# Fitting a helical minibinder to a Kocuria glycosyltransferase

The surface covered by the binder centered on a loop bearing tryptophan, glycine and phenylalanine, bordered by several arginines. The target was a Kocuria glycosyltransferase, or possibly one domain of it, and the binder was a 75-residue chain that met it with two helices. All structures and binding effects here were computed, and none was measured.

Target sequence: MAHWGPVSPRTVYVPNVAEPDSKPRPTKGADEPLVLAGAGRLTAQKDPVFFAETVQAIRDAGFRVAPIWVGGGDEKVEQLFRDYGIKVTGWIAHDQVQEQLKTADVYLHTARWEGFPITVLEAAANHIPVIVRRIRVFDDSGLPLVVDTPQDVAARWNEIVDPETRDHLCGWSQQALWENCRKVQRDRLCEIYGVHVPLLEKKALGAPSTP

Starting binder: SELEEAEEELREMLEFLAENSPQYIELIEEAIEEGDEELARKLIKQFIGFLEDMEEEIPKVLEKIEEAREEEEEQ

Computed backbone of the complex, before any changes:
């Protein structure tokens, strides 16, 4: 099959992953708790217990935290989150997930398995420090904060509350974003067209020309 | 029920595997066709990691199903 050539810079607009915000959030005072966000459907894949136990582990270590889950769950998960004082937004559209993530100071990705973790990439693009629960798909991700347990997050929290550390960790998240950019761009093409782009369009776009 | 929940979890995992594996294969083939060996190697390692994550999790769900079935039979 003929090589699929690049189309996005020349003929078809493909939206980039969201442009990083240079100043997305207000400066936090020393006593103001960081907003810790998780995201997604509250299913076994996202492991709500891991998120809730992380909130508790941070508190048990003597820190304040303002936890929020961007997404929705069933009544059992709502009760668990209520018991831990975690705010839940409920289901919102994908583009609204990105807007909600912009309000977060830290994103924690709790999934037990992942294919392509779009939400991690979106958090990184918004200059949000990203913490991921270790699964093997992240082994070559380049993400700087990979943890095995809720207690591991709490053990690093003293570093995370330091704004200089958070700024540095955003740089590592941007590096990982760059290395995964091709996957995100392909997914966006599929969303825009609703179907696979046919070879006819590739032929129309790929002919070399010298004026 | 607990059994229905565990069975749904297994179905979600199998559907996730079926949906994501062709995407990985397609991206790996594209990277190879473009001559981007570094990207292809990274995608292959991610795909192997994805498969290994699923292999680790599936037995846990099967154990939940077995336990839930035993509880229902005791009713």

Every swap was made in the binder, on the running best, which at first was the starting sequence.

## 1. Glu5→Lys + Tyr24→Thr + Asp53→Lys

In helix 1, Glu5 grazed target Lys76, while Tyr24 lay against target Gly115 and Phe116 and hydrogen-bonded to the Gly115 backbone. In helix 2, Asp53 touched target Ile135, formed a salt bridge with Arg136 and hydrogen-bonded to the backbone of Arg136 and Val137.

Predicted affinity decreased sharply, and no reliable binding geometry emerged. Lysine probably suited Asp53's site poorly, since backbone NH groups and arginine both call for an acceptor, though the lost tyrosine may also have mattered.

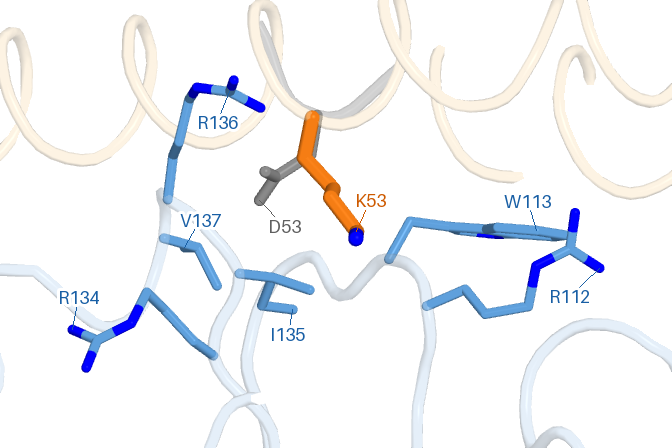
Asp53→Lys overlaid on the earlier pose near Ile135, Arg136 and Val137, with the old side chain gray, the new one orange and target residues blue. These views use one predicted model apiece and draw its polar contacts as dashes; the description keeps to bonds found in a majority of the models.

## 2. Asn20→Tyr + Lys45→His

Asn20 in helix 1 touched target Gly115, and Lys45 in helix 2 paired with target Asp140.

Predicted affinity stayed about level, so neither swap was kept. Tyr20 additionally reached target Phe116 and His45 hydrogen-bonded to Asp140, but binder Phe16 lost contact with target Glu114 and Gly115. Gains and losses may have canceled.

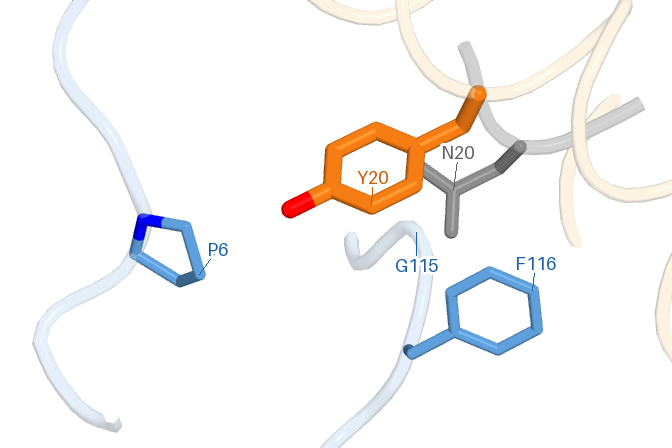
Asn20→Tyr beside target Gly115 and Phe116.

## 3. Gln46→Ser + Gly49→Met + Asp53→Tyr + Glu57→Phe

Along helix 2, Gln46 touched target Val137, Gly49 skimmed Arg136 and Val137, and Asp53 held its polar network. Glu57 rested against target Trp113 and formed a salt bridge with Arg112.

The calculation strongly disfavored this variant and could not place it with confidence. Trading two carboxylates for aromatic rings probably left the target's arginines without partners.

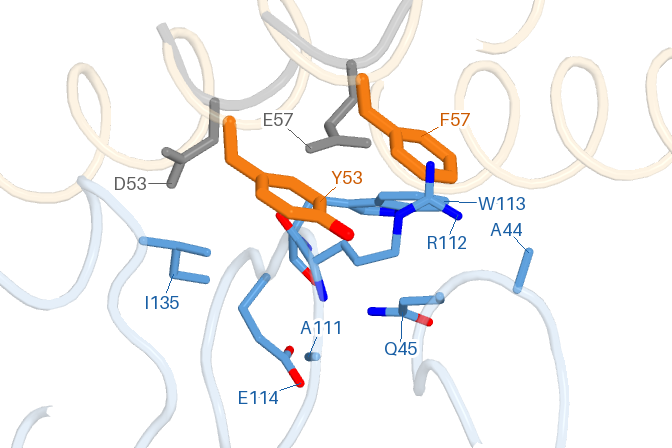
Asp53→Tyr and Glu57→Phe overlaid on the earlier pose near target Arg112, Trp113 and Ile135.

## 4. Gly49→Gln + Glu56→Asn + Glu57→Leu

Gly49 lay near target Val137, while Glu56 and Glu57 paired with target Arg136 and Arg112, respectively.

A large predicted loss followed, again without a dependable pose. Asp53 alone evidently could not hold the interface, perhaps because two neighboring charges were gone or because glutamine crowded position 49.

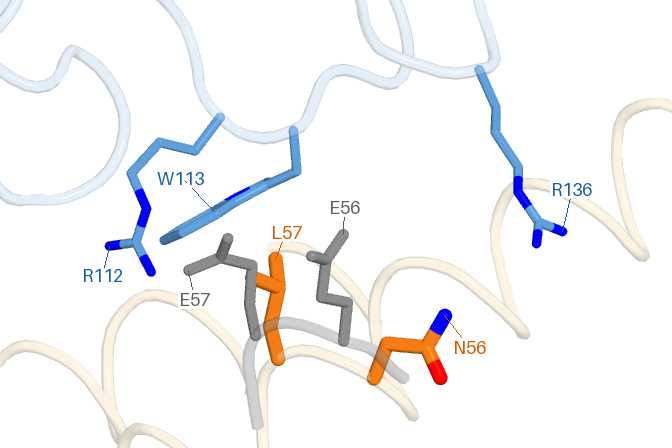
Glu57→Leu and Glu56→Asn with target Arg112, Trp113 and Arg136.

## 5. Met13→Ala + Val61→Leu

Met13 in helix 1 leaned on target Trp113, whereas Val61 in helix 2 made no lasting target contact.

The pair was predicted to stabilize the complex and became the running best. Ala13 still touched Trp113, and Leu61 brushed it and Arg112, although binder Glu9 lost its salt bridge to Arg112. Shortening one side chain while lengthening another may have accommodated the indole ring better.

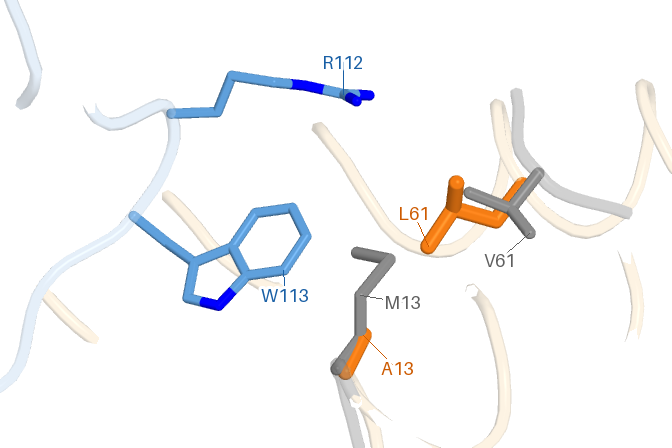
Met13→Ala and Val61→Leu around target Arg112 and Trp113.

## 6. Glu12→Leu + Phe16→Ser + Pro22→Ala + Gly49→Ala

Glu12 grazed target Arg41 and Thr43, and Phe16 spanned target Gln45 and Trp113 through Gly115. Pro22 had no steady partner, and Gly49 only skimmed target Arg136 and Val137.

Predicted affinity increased, and all four swaps were carried forward. Leu12 settled against Thr43, Ser16 hydrogen-bonded to Trp113, and Ala49 fitted against Arg136 and Val137. Binder Glu9 gained a hydrogen bond to the backbone of target Ala44.

The smaller serine may have let helix 1 seat differently, and alanine generally supports helices better than proline or glycine. No single swap could be credited.

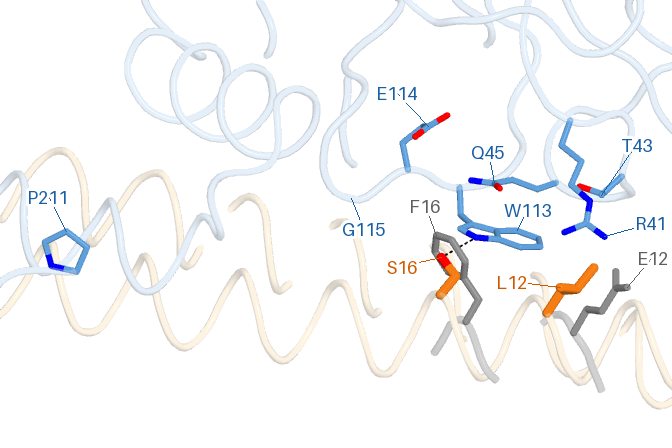
Phe16→Ser and Glu12→Leu near target Thr43 and Trp113.

## 7. Ser16→Ala + Glu56→Lys

Ser16 hydrogen-bonded to target Trp113, and Glu56 paired with target Arg136.

The calculation disfavored the combination. Ala16, lacking a hydroxyl, only grazed Trp113, and Lys56 found no stable partner. Arg136 also exchanged its salt bridge to binder Asp53 for one to Glu52. Either polar disruption could have explained the result.

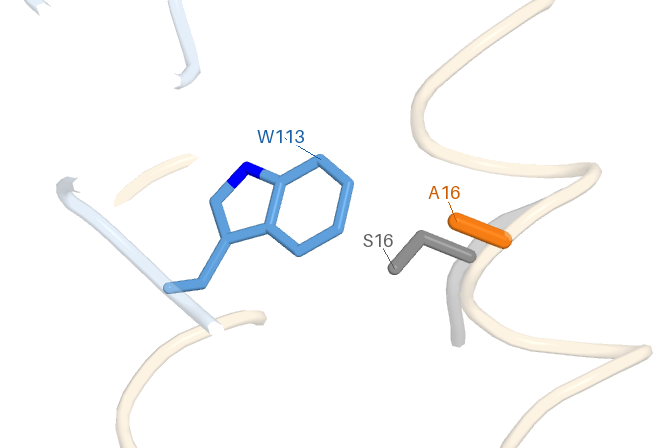
Ser16→Ala beside target Trp113.

## 8. Asp36→Glu + Lys42→Phe + Lys64→Glu

Lys42 in helix 2 by now hydrogen-bonded to the backbone of target Glu179. Neither Asp36, in the connecting loop, nor Lys64, farther along helix 2, had a steady target contact.

A predicted gain made this variant the running best. Phe42 only brushed target Asn180, and both glutamates remained free, so their contacts explained little. Elsewhere, binder Gln46 hydrogen-bonded to the backbone of target Val137, and binder Lys60 no longer sat near target Arg112. Removing two positive charges plausibly suited this arginine-rich surface.

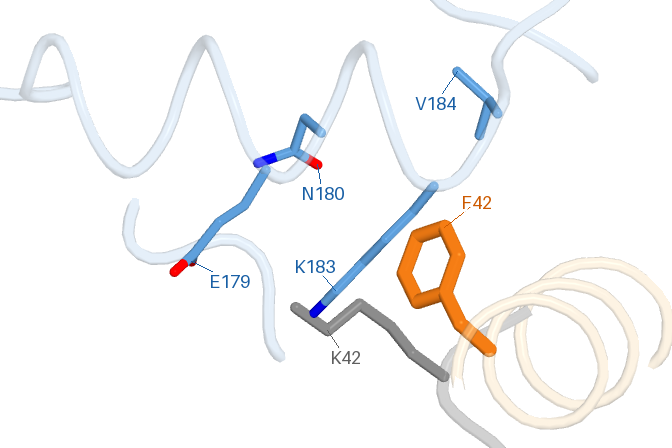
Lys42→Phe near target Glu179, Asn180 and Lys183.

## 9. Leu12→Glu + Glu36→Asp + Phe42→Lys + Asp53→Asn

Leu12 touched target Thr43, Glu36 was free, Phe42 grazed target Asn180, and Asp53 gripped the Arg136 site. The first three swaps restored starting residues.

Predicted affinity decreased. Asn53 bonded to the backbone of target Arg112, giving up aspartate's salt bridge and original hydrogen bonds. Asp36 paired with target Arg182, but Lys42 brought a like charge near it, and binder Glu9 and Gln46 lost their backbone bonds. Neutralizing position 53 probably contributed, alongside the reversions.

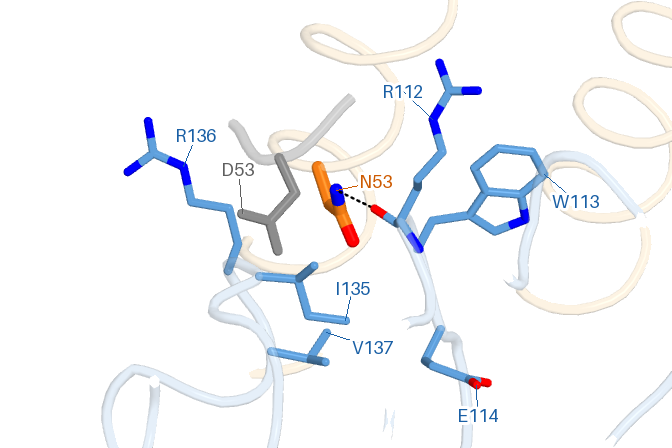
Asp53→Asn among target Arg112, Trp113 and Arg136.

## 10. Gln23→Met + Glu26→Lys + Phe50→Trp + Glu52→Gly

In helix 1, Gln23 touched target Phe116 and Glu26 paired with target Arg188. In helix 2, Phe50 covered target Glu114 and Gly115, and Glu52 lay along Arg136.

These swaps were predicted to destabilize the complex severely. Trp50 additionally reached target Val137 and the Gly52 backbone bonded to Arg136, but Met23 left Phe116 and Lys26 went unpaired. Binder Ser16, Asn20 and Tyr24 each lost an interaction with the central loop, suggesting that the larger ring displaced helix 1.

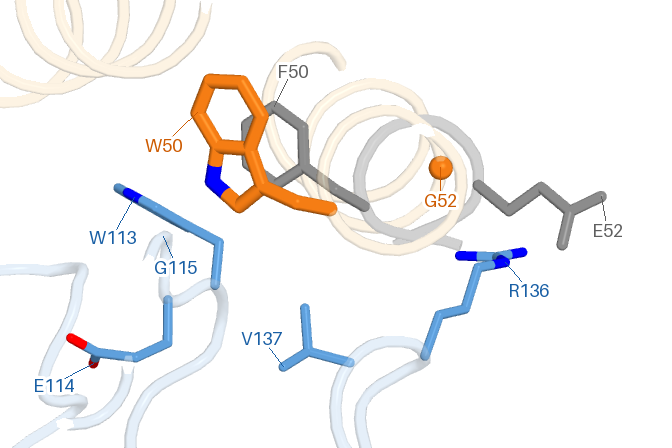
Phe50→Trp and Glu52→Gly near target Glu114, Gly115, Arg136 and Val137.

## 11. Leu12→Trp + Gln23→Val + Glu52→Trp

Leu12, Gln23 and Glu52 rested against target Thr43, Phe116 and Arg136, respectively.

Predicted affinity fell steeply. The binder adopted a different pose, with Trp12 on target Pro6, Val23 free, and Trp52 against target His94 and Ile118 and bonded to His94 and Glu122. The bulky rings may have been incompatible with the original fit.

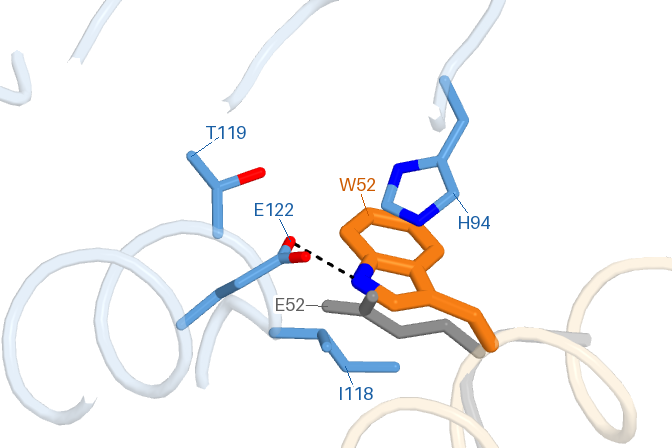
Glu52→Trp near target His94, Ile118 and Glu122, with the old binder overlaid on the new pose.

## 12. Glu26→Asp + Ala49→Val + Met54→Ile

Glu26 paired with target Arg188, Ala49 fitted against target Arg136 and Val137, and Met54 in helix 2 touched Trp113.

The result was a large predicted loss. Val49 and Ile54 kept the same partners, but the shorter Asp26 exchanged the salt bridge for contact with target Pro9, and binder Gln46 lost its backbone bond. Valine and isoleucine branch close to the backbone, which may have strained this closely fitted helix.

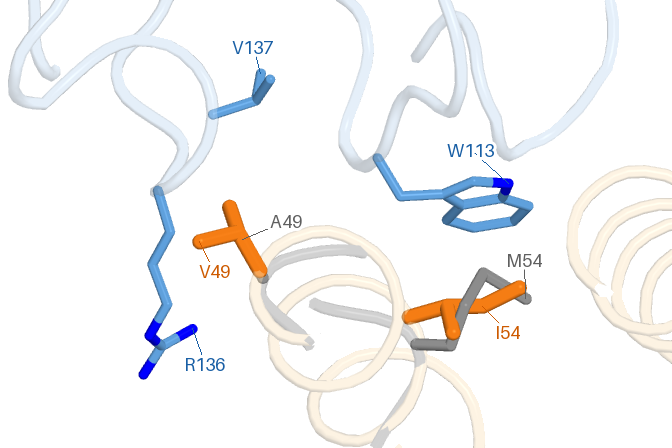
Ala49→Val and Met54→Ile near target Trp113, Arg136 and Val137, with the old binder overlaid on the new pose.

## 13. Glu30→Ile + Glu34→Ile + Glu52→Asp + Asp53→Gln

Late in helix 1, Glu30 grazed target Arg186 and Glu34 was free. Glu52 and Asp53 both engaged target Arg136.

The variant was heavily disfavored by the calculation. Ile30 and Ile34 reached target Ile192 and Arg188, and Asp52 stayed on Arg136. Gln53 bonded to the backbone of target Glu114, Arg136 and Val137 but could form no salt bridge. The added contacts apparently could not compensate for removing three negative charges.

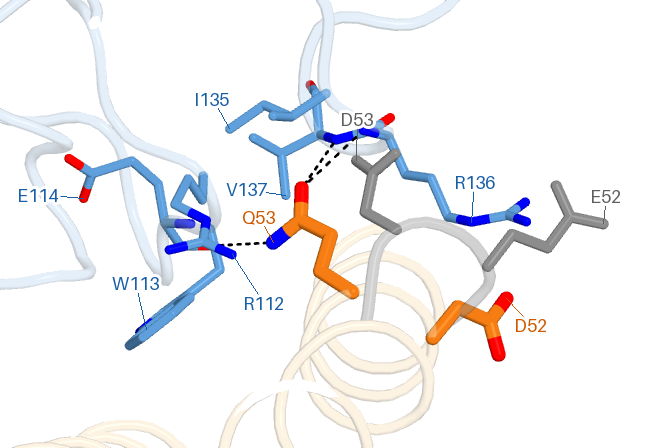
Asp53→Gln and Glu52→Asp near target Glu114, Arg136 and Val137.

## 14. Glu9→Asn + Phe42→Asp + Met54→Trp

Glu9 touched target Thr43 and bonded to the Ala44 backbone, Phe42 skimmed target Asn180, and Met54 adjoined target Trp113.

Predicted affinity dropped greatly, leaving no trustworthy pose. Trp54 may have crowded the target's indole, and Asn9 may have been too short to keep the backbone bond.

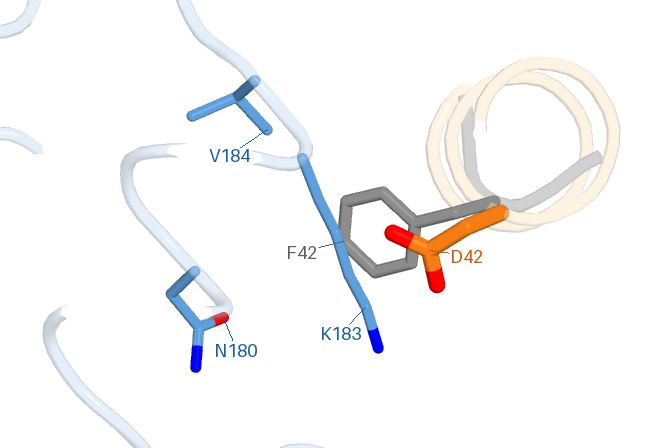
Phe42→Asp overlaid on the earlier pose near target Asn180, Lys183 and Val184.

## 15. Leu39→Met + Glu57→Arg

Leu39 in helix 2 touched target Lys183, and Glu57 paired with target Arg112 beside Trp113.

Marked destabilization was predicted, and the binder's placement became uncertain. Leucine to methionine is usually mild, so the likelier cause was setting arginine against arginine, consistent with the earlier predicted losses when Glu57 was replaced.

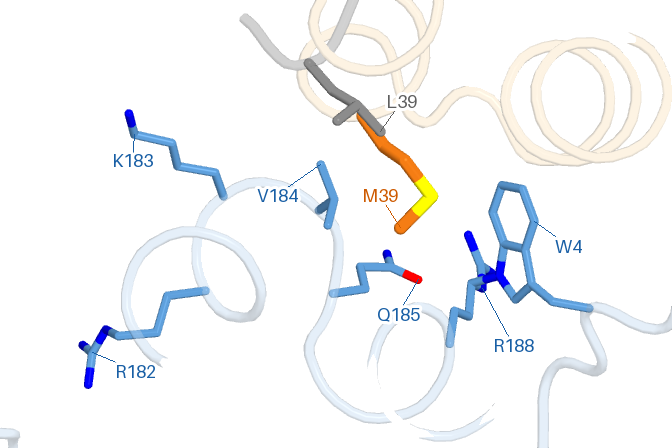
Leu39→Met near target Arg182, Lys183 and Val184.

## 16. Glu5→Ala + Ala13→Arg + Glu26→Tyr + Ala49→Pro

Glu5 paired with target Lys76, despite lying near Asp74, and Glu26 paired with target Arg188. Ala13 touched target Trp113, and Ala49 touched Arg136 and Val137.

The calculation returned a large predicted loss. Ala5 and Tyr26 had no steady partners, Arg13 approached the like-charged target Arg112, and binder Glu9 left target Thr43 and Ala44 for Arg112 and Trp113. Pro49 kept its contacts but, lacking a backbone NH, probably disturbed helix 2.

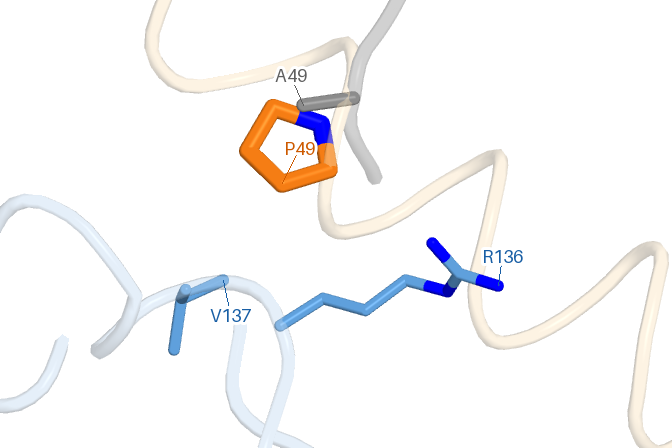
Ala49→Pro beside target Arg136 and Val137, with the old binder overlaid on the new pose.

## 17. Glu9→Lys + Leu39→Phe + Phe42→Leu

Glu9 engaged target Thr43 and Ala44, Leu39 touched target Lys183, and Phe42 grazed Asn180.

Predicted affinity decreased. Phe39 and Leu42 met target Arg182 and Lys183, and binder Glu36 paired with Arg182. Lys9 still touched Ala44 but lost the backbone hydrogen bond, which may have outweighed those additions.

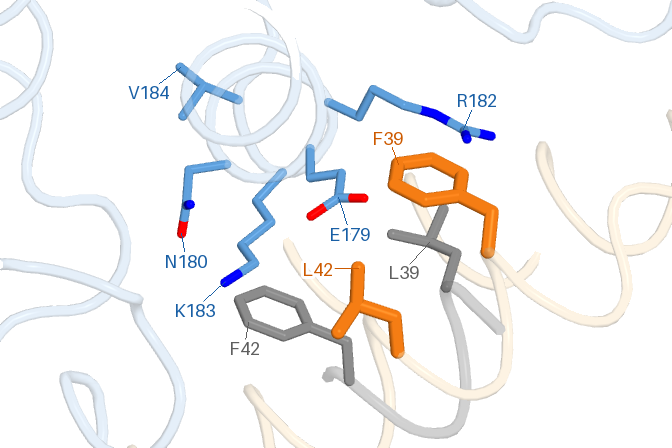
Leu39→Phe and Phe42→Leu near target Asn180, Arg182 and Lys183.

## 18. Ala13→Ser + Glu30→Gln + Asp53→Lys

Ala13 adjoined target Trp113, Glu30 skimmed target Arg186, and Asp53 held the Arg136 site.

The calculation strongly disfavored these swaps and settled on no credible arrangement. Lys53 had now given this result with two different sets of companions, pointing to charge reversal as the likely cause.

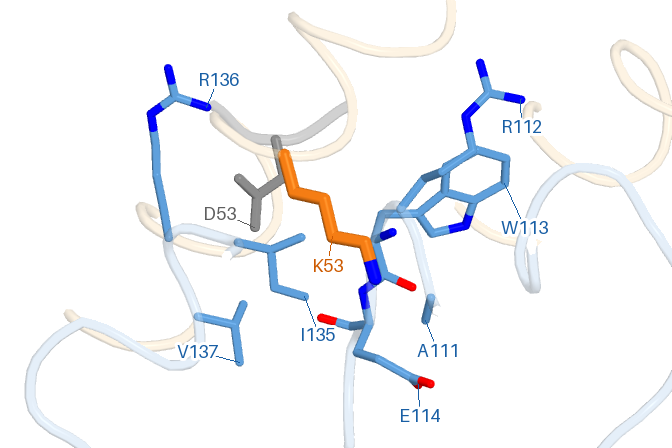
Asp53→Lys overlaid on the earlier pose near target Ile135, Arg136 and Val137.

## What this target wants from a binder

The overall best was variant 8, which combined the swaps of variants 5, 6 and 8. Its modelled interface was confident, and its predicted affinity far exceeded that of the starting binder.

Final binder: SELEEAEEELRLALESLAENSAQYIELIEEAIEEGEEELARFLIKQFIAFLEDMEEEIPKLLEEIEEAREEEEEQ

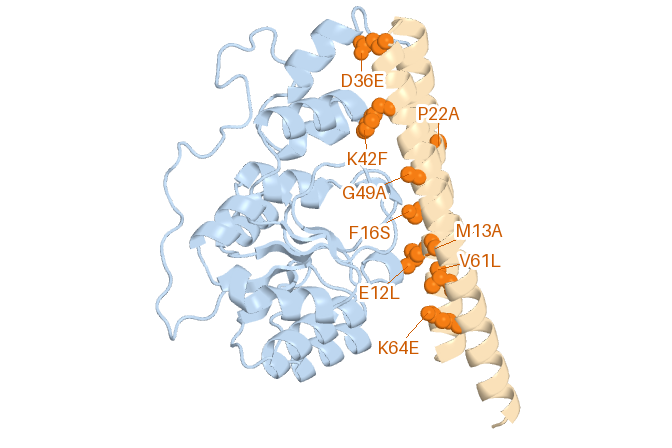
The final complex, with the target pale blue, the binder pale orange and side chains that differ from the start shown as orange spheres.

Because swaps always came in groups, individual preferences remained inferences. The predictions most consistently favored binder Asp53 against target Arg136 and the adjoining backbone, and Glu57 against target Arg112. Every variant replacing either was disfavored. Glu52 and Glu56 also attended Arg136, while Glu9 at the target's Ala44 backbone and Glu26 at its Arg188 supported helix 1.

Around target Trp113, the predictions favored a small Ala13, a hydrogen-bonding Ser16 and a flexible Met54, with Leu61 nearby. Binder Tyr24 and Phe50 covered the target's Gly115 region, helped by Gln23 and Leu27 on Phe116. Leu12 suited target Thr43, and Ala49 suited the close approach to Arg136 and Val137.

The predictions argued against positive charges facing the arginines, neutral substitutes for the central acids, side chains larger than alanine at position 49, and tryptophan at positions 12, 50, 52 or 54. Extra peripheral contacts did not rescue variants that disturbed these charge pairs and close fits.